Scientist: The target is a RelE/StbE family addiction module toxin from Parabacteroides, and the sequence may be only one domain of it. Toxins of this family typically cut messenger RNA. The binder is a 90-residue miniprotein.
Target sequence: MVKLVWTTCARKQLKNIKQYYKEMASEKVAMSIILQIQQTAQLLTDQPCLGKLEPALINEPEGFRSIIEGNYKIVYWVEKNTIRIVTVFDTRQAPDKLKNLFNL
Starting binder sequence: DDEGDFEENVESLEEEAEEAIKYAEEYFERNGDGELAEMLYEFLQFRFEHYAELARELAEAGLEEEAEEASEEFFEEVLFIIELLFEDDE

Modelled complex:
Amino acid sequence: MVKLVWTTCARKQLKNIKQYYKEMASEKVAMSIILQIQQTAQLLTDQPCLGKLEPALINEPEGFRSIIEGNYKIVYWVEKNTIRIVTVFDTRQAPDKLKNLFNL
Amino acid sequence: DDEGDFEENVESLEEEAEEAIKYAEEYFERNGDGELAEMLYEFLQFRFEHYAELARELAEAGLEEEAEEASEEFFEEVLFIIELLFEDDE
């Protein structure tokens, strides 16, 4: 059984996404986006390798992967029985911003 | 965050999670957001089944402390998602 953990950084990104859509659209839209991201991440507990290796992080030993929900990448890696979601990244940003999160 | 009693309050954490779920249910019903309520229910049920199976497997392996930790992780996840959804409810 595979455990799913949201890191502090990933939790912060979800809060930022919530606030963005609350301001840009509505609270209902923001809640829907958050729930969709959570549901898509849940798929990983059945298929930990569902996401492809993340090109921006290909040189990292952890083997970071990503799966897409809407405009966001759910970036994670697998440590034995644990899926660690390290960030939720806006795909409309330059890929270098994802590397900067890991000081690359 | 350094409160030792916090780790021993699994029953209190469960009560907090149940109250948070009830709050979310009532919120969505008042606002006519039945679709969001169903999304939340389906997600929480799926996560509950996941953690229950994990706890069962750990207990069968004789890892009782880890099985209790799995239950705590479910309740913490419930509180996290509900806080996230209603963060600006103040």
Where does the binder sit?

Colleague: Mostly on two target helices. Target L14, M31, I34 and L35 offer a greasy surface, ringed by lysines (K15, K18, K22, K28) and glutamines (Q38, Q39, Q42). The target's first residues, M1 to W6, form an edge. The binder covers this with three helices and nearby loops. Structures and outcomes alike are computed: a model predicts each interface and judges the binding from it, and nothing here is measured.

Scientist: The first trial combines three replacements: M39Y in helix 2, and E87Y and D88Q in the loop after helix 3. Do they make the binder–target association less stable?

Colleague: Yes, far less stable, by prediction, so the starting design remains the best design so far. M39 packs on target L35, Q36 and Q39, and its backbone hydrogen-bonds to Q39. D88 forms a salt bridge with target K22, while E87 only grazes K15 and K18. With the trio in place, the model finds no reliable placement for any of them. D88Q removes a charge that suits a lysine, but the trial can't say which replacement does the harm.

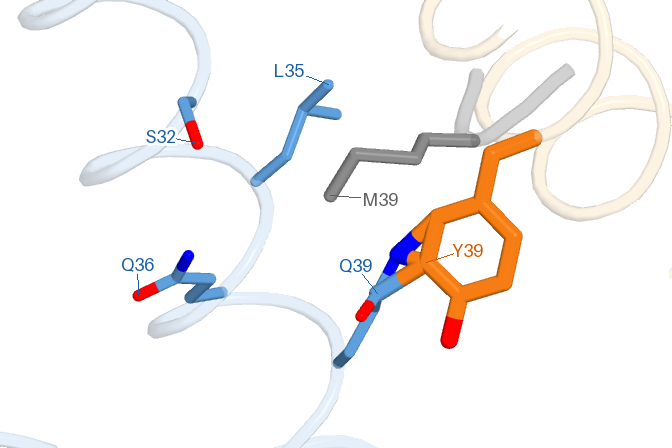
Close-up of M39Y near target S32, L35, Q36 and Q39, with the old side chain gray, the new one orange and the target's residues blue. In every panel, a dashed line is a polar contact in that particular model; only those that persist from model to model count as bonds in the text.

Scientist: Next come D33Y, in the loop before helix 2, H50M in helix 2 and E87R in the end loop. Is binding to the target diminished in this variant?

Colleague: No, it is predicted to be enhanced, and all three replacements are carried forward. D33 has a salt bridge with target K28; Y33 still packs on K28 and hydrogen-bonds to target E27. H50 gives up its contacts with M1 and V2, and M50 packs on T45 instead. R87 merely brushes K18. Binder Y27 also turns from M31 to E27, adding a hydrogen bond. An uncharged tyrosine probably suits E27 better than an aspartate would, but the gain belongs to the set.

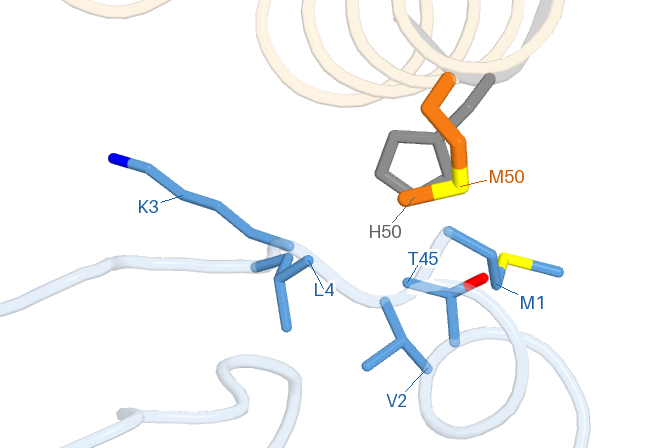
Close-up of H50M with target M1, V2, K3, L4 and T45.

Scientist: What is the expected outcome of R47F, in helix 2, relative to the best design so far?

Colleague: Likely impaired, so R47 stays. R47 packs on target Q42. F47 does too, and adds L4, yet the whole pose shifts: Y33 loses its hydrogen bond to E27, Y27 its packing there, and F43 its packing on Q42. The added greasy contact apparently doesn't repay those losses.

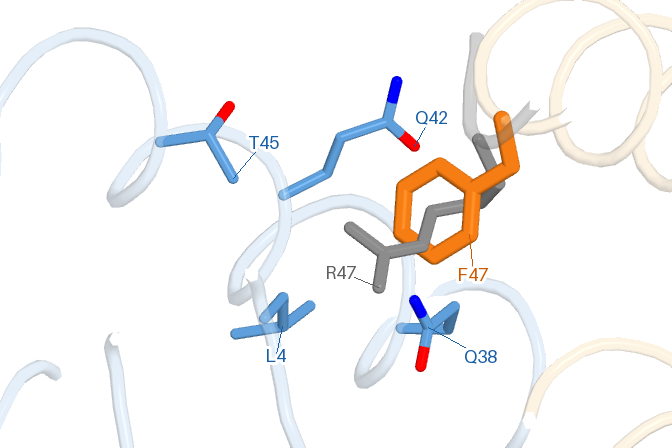
Close-up of R47F with target L4, Q38, Q42 and T45.

Scientist: E57R reverses a charge further along helix 2. Does it reduce how well the binder holds onto the target?

Colleague: No, the predicted hold becomes firmer, and E57R joins the best design so far. The contacts don't explain it: E57 only grazes target M1, and R57 has no lasting contact at all.

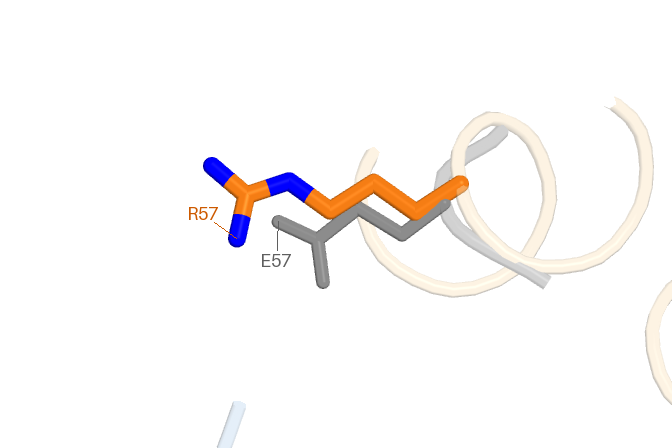
Close-up of E57R, with the old binder laid onto the new pose; no target residue is close enough to be drawn.

Scientist: True or false: D89E, in the end loop, makes the binder a weaker binder of the target.

Colleague: False; predicted binding barely shifts, and D89 is kept. D89 forms a salt bridge with target K15, whereas E89 is seen packing against that lysine. The negative charge is still beside K15, which may be why little changes.

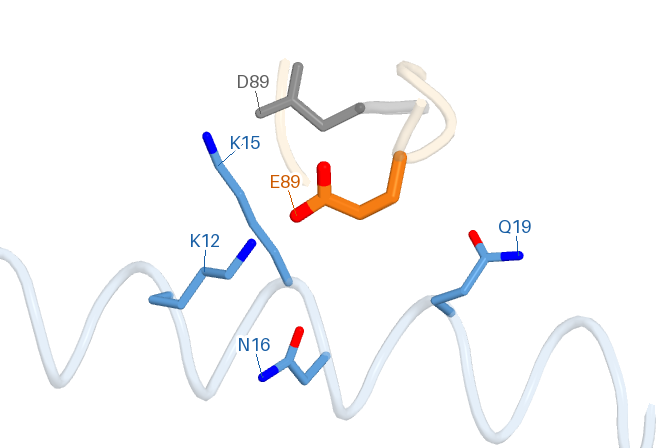
Close-up of D89E with target K12, K15, N16 and Q19.

Scientist: Y27F, in helix 1, removes just a hydroxyl. Compared with the best design so far, has binding improved?

Colleague: No, predicted binding declines, and Y27 stays. Y27 packs on target E27 and hydrogen-bonds to it. F27 can't make that bond and packs on M31 instead, and the neighbouring Y33 loses its own bond to E27. A polar group facing E27 seems worth more here than another greasy contact.

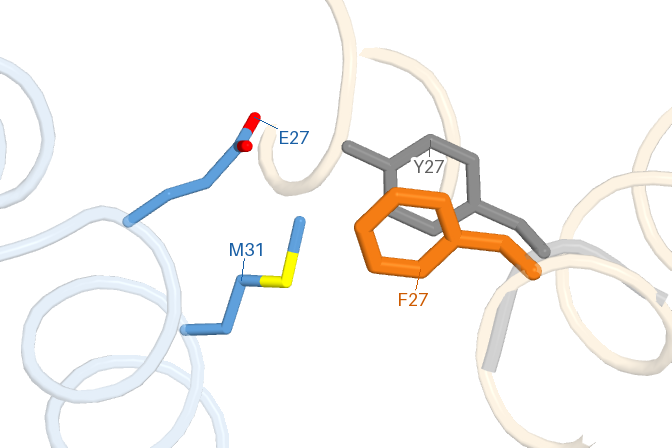
Close-up of Y27F with target E27 and M31.

Scientist: L85 is in helix 3. Does L85I make the association less stable?

Colleague: Yes, less stable, the model predicts, so L85 remains. L85 packs on target M31, I34 and L35, and its backbone hydrogen-bonds to K18. I85 keeps the backbone bond and two of the packing partners but loses I34. Even a side chain of equal size, branched differently, seems to fill this spot less well.

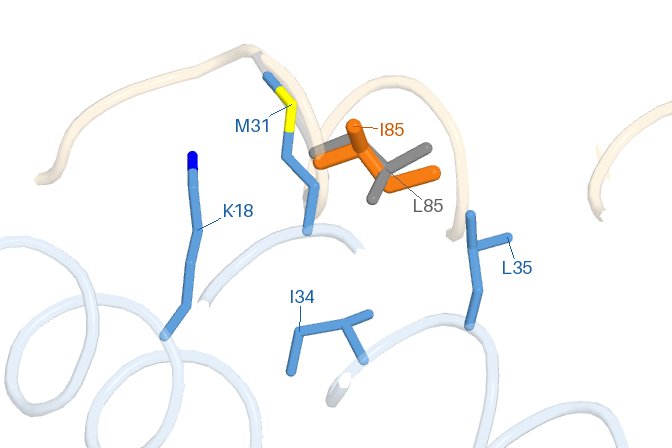
Close-up of L85I with target K18, M31, I34 and L35.

Scientist: And L85G, which strips that side chain away? Is binding diminished?

Colleague: Yes, greatly diminished by prediction, and L85 is retained. The model no longer places residue 85 dependably. Glycine has no side chain to cover M31, I34 and L35, and it also tends to loosen a helix.

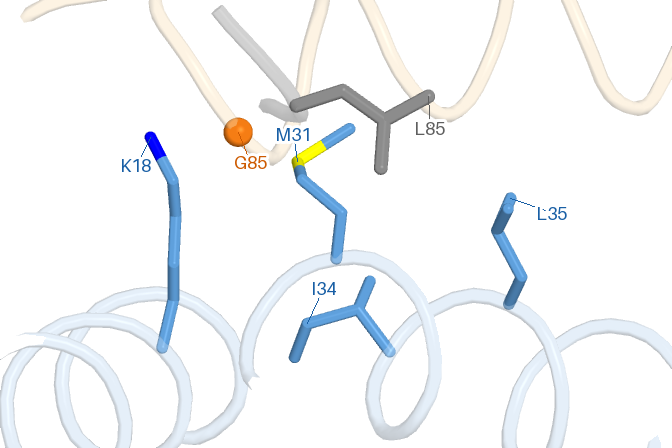
Close-up of L85G with target K18, M31, I34 and L35.

Scientist: Now three together: E35D at the start of helix 2, L54I further along it, and D89L in the end loop. What is the expected outcome?

Colleague: Likely comparable to the best design so far, which stands unchanged. D35 keeps E35's salt bridge with target K28. I54 packs on M1, which L54 only grazes. L89 loses D89's salt bridge with K15. Either that bridge counts for little, or the other replacements offset its loss.

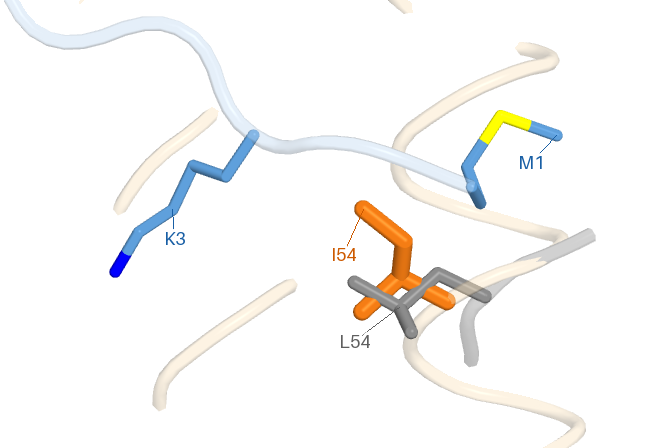
Close-up of L54I with target M1 and K3.

Scientist: L84I is next door to L85 in helix 3. Does it loosen the binder's hold on the target?

Colleague: No, the hold is predicted to be unaffected, and L84 is kept. Both side chains pack on target L14, K15 and I34, and both backbones hydrogen-bond to K18. With identical contacts and equal size, a near tie makes sense.

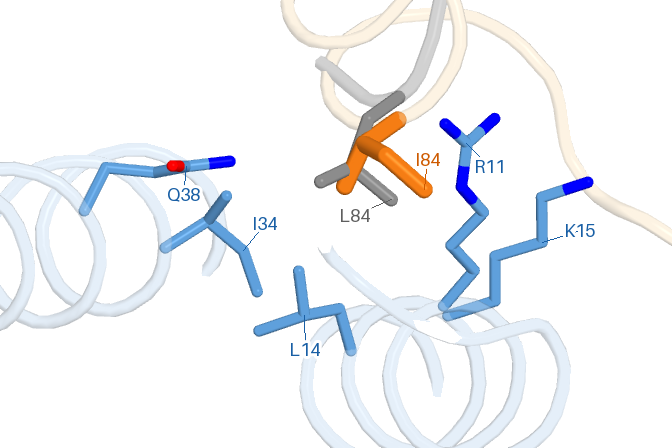
Close-up of L84I with target R11, L14, K15, I34 and Q38.

Scientist: True or false: Y33L, in the loop before helix 2, makes a weaker binder.

Colleague: True, it is predicted to be weaker, so Y33 stays. L33 still packs on target K28 but can't hydrogen-bond to E27. Y27 also leaves E27 for M31, and D89 loses its salt bridge with K15. New contacts appear elsewhere, including one from R47 to the backbone of L4, but they don't make up the difference. The missing polar group is the likeliest reason.

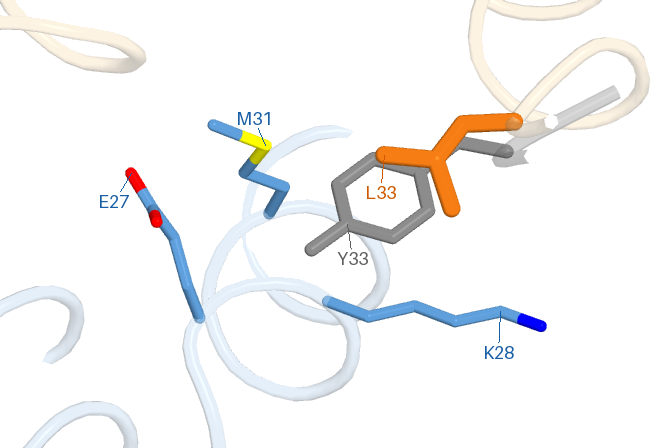
Close-up of Y33L with target E27, K28 and M31.

Scientist: With E35H, at the start of helix 2, has binding improved over the best design so far?

Colleague: No, it is on a par, by prediction, and E35 is kept. E35's salt bridge with target K28 disappears, H35 finds no lasting partner, and D89 loses its bridge to K15 as well. These bridges at the rim seem to contribute little.

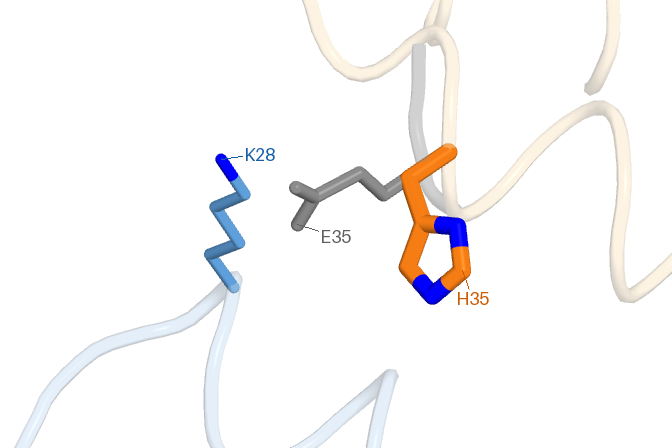
Close-up of E35H with target K28.

Scientist: I81R and L85F in helix 3 come with D88E in the end loop. Do they make the association less stable?

Colleague: Yes, far less stable in the prediction, and none is kept. I81 packs on target L35 and Q38, L85 on M31, I34 and L35, and D88 bridges K18 and K22. None of the three new residues is placed reliably. I81R puts a charge against a greasy patch and L85F adds bulk, so either could be at fault; the trial doesn't separate them.

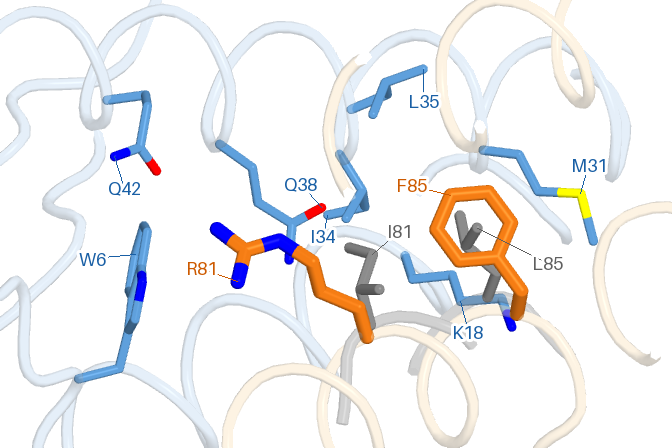
Close-up of L85F and I81R with target W6, K18, M31, I34, L35, Q38 and Q42.

Scientist: L36F enlarges a greasy side chain in helix 2. Is binding diminished?

Colleague: Yes, severely, the model predicts, so L36 stays. L36 packs on target K28, M31, S32 and L35. F36 has no dependable placement; the larger ring probably doesn't fit where leucine does.

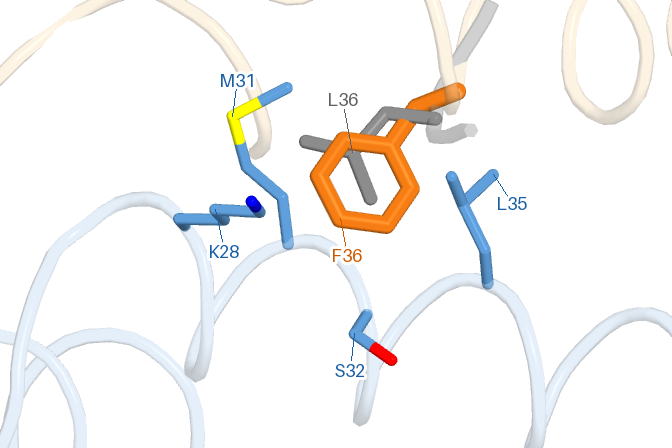
Close-up of L36F with target K28, M31, S32 and L35.

Scientist: What should be expected of E35Y, M39Y and F43T, all in helix 2?

Colleague: Likely impaired relative to the best design so far, which is unchanged. Y35 packs on target K28 in place of a salt bridge. Y39 keeps M39's contacts with L35, Q36 and Q39. T43 hydrogen-bonds to Q39 but gives up F43's packing on Q38, Q39 and Q42. Y27 and Y33 also lose their bonds to E27. The small threonine is a plausible culprit, though not an isolated one.

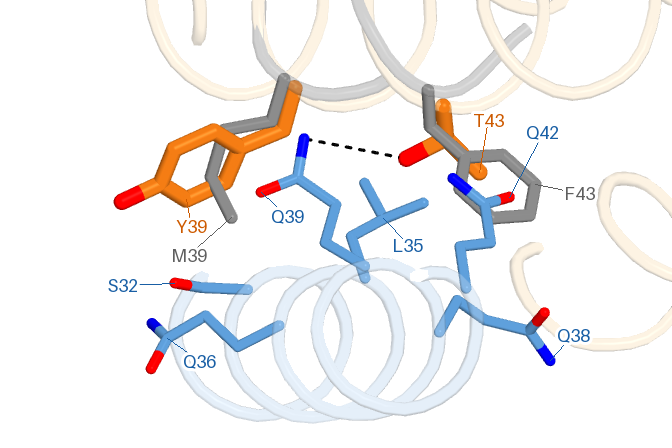
Close-up of M39Y and F43T with target S32, L35, Q36, Q38, Q39 and Q42.

Scientist: F43H changes that same position alone. Does it reduce the hold?

Colleague: No, the hold is predicted to be firmer, and F43H is carried forward. H43 packs on target Q38, Q39 and Q42 just as F43 does, and adds a hydrogen bond to Q42. An aromatic ring that is also polar seems to suit a glutamine-rich surface.

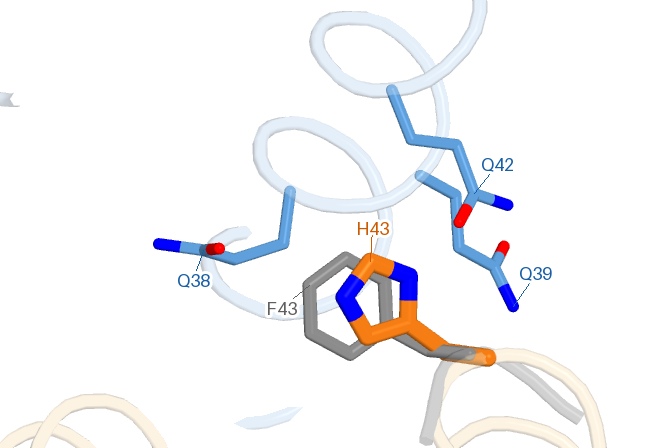
Close-up of F43H with target Q38, Q39 and Q42.

Scientist: True or false: L84F, in helix 3, makes a weaker binder.

Colleague: True, weaker by prediction, so L84 is kept. F84 packs on target R11 and L14 but loses K15, I34 and the backbone bond to K18. Contacts from L36, H43 and F46 thin out too. Phenylalanine is probably too bulky here.

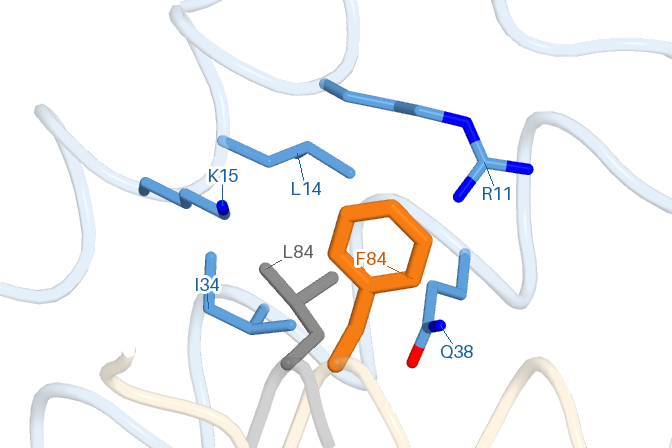
Close-up of L84F with target R11, L14, K15, I34 and Q38.

Scientist: L85E puts a charge in the middle of helix 3's contact face. Has binding improved?

Colleague: No, it is predicted to decline sharply, and L85 stays. E85 gets no reliable placement. A negative charge is poorly matched to M31, I34 and L35.

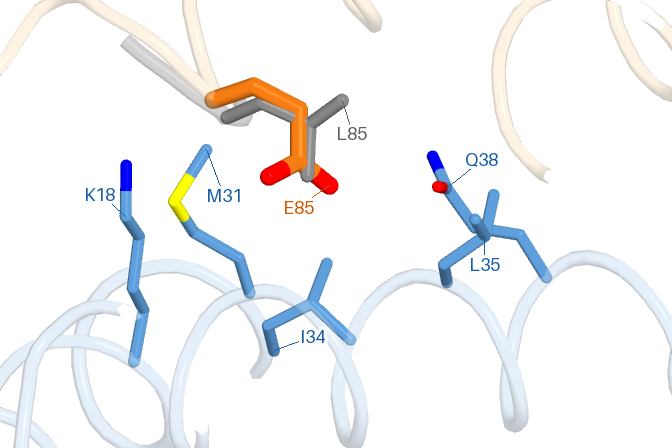
Close-up of L85E with target K18, M31, I34, L35 and Q38.

Scientist: L36E, in helix 2, at least has a lysine nearby. Does it make the association less stable?

Colleague: Yes, far less stable, according to the model, and L36 is retained. E36 does gain a salt bridge with target K28, but it loses the packing on M31 and S32, and M39's backbone bond to Q39 goes too. One salt bridge evidently doesn't pay for the lost greasy contact.

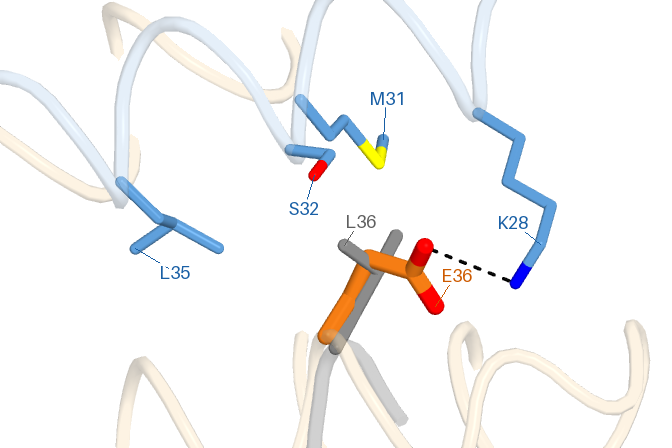
Close-up of L36E with target K28, M31, S32 and L35.

Scientist: Which design comes out on top?

Colleague: The one carrying D33Y, F43H, H50M, E57R and E87R, with predicted binding far better than the start's.
Final binder sequence: DDEGDFEENVESLEEEAEEAIKYAEEYFERNGYGELAEMLYEHLQFRFEMYAELARRLAEAGLEEEAEEASEEFFEEVLFIIELLFRDDE

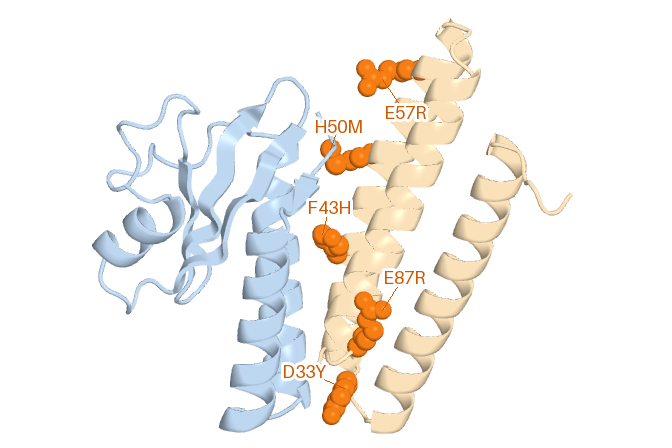
The whole final complex, target pale blue and binder pale orange, with the side chains that differ from the start as orange spheres.

Scientist: So what does this target want from a binder?

Colleague: The predictions favor leucine at binder positions 36 and 85, against target M31 and L35. Charge fails at both, glycine fails at 85, and even isoleucine costs something there. Phenylalanine fails at 36; at 85 it was tried only in company. Position 84 accepts leucine or isoleucine, but not phenylalanine.

Tyrosines at 27 and 33 suit target E27, since removing the polar group from either one weakens predicted binding. Position 43, facing the glutamines, favors histidine over phenylalanine, and R47 is better left alone than made phenylalanine.

The acids at 35 and 89 look adjustable, despite their lysine partners. D88 bridges K18 and K22, but it was changed only within losing groups, so its worth is unsettled. The same doubt covers M39Y, and H50M and E87R are known only from a winning group. E57R helps for reasons the contacts don't show. Above all, avoid trading the greasy center for a charge, even when a lysine is within reach.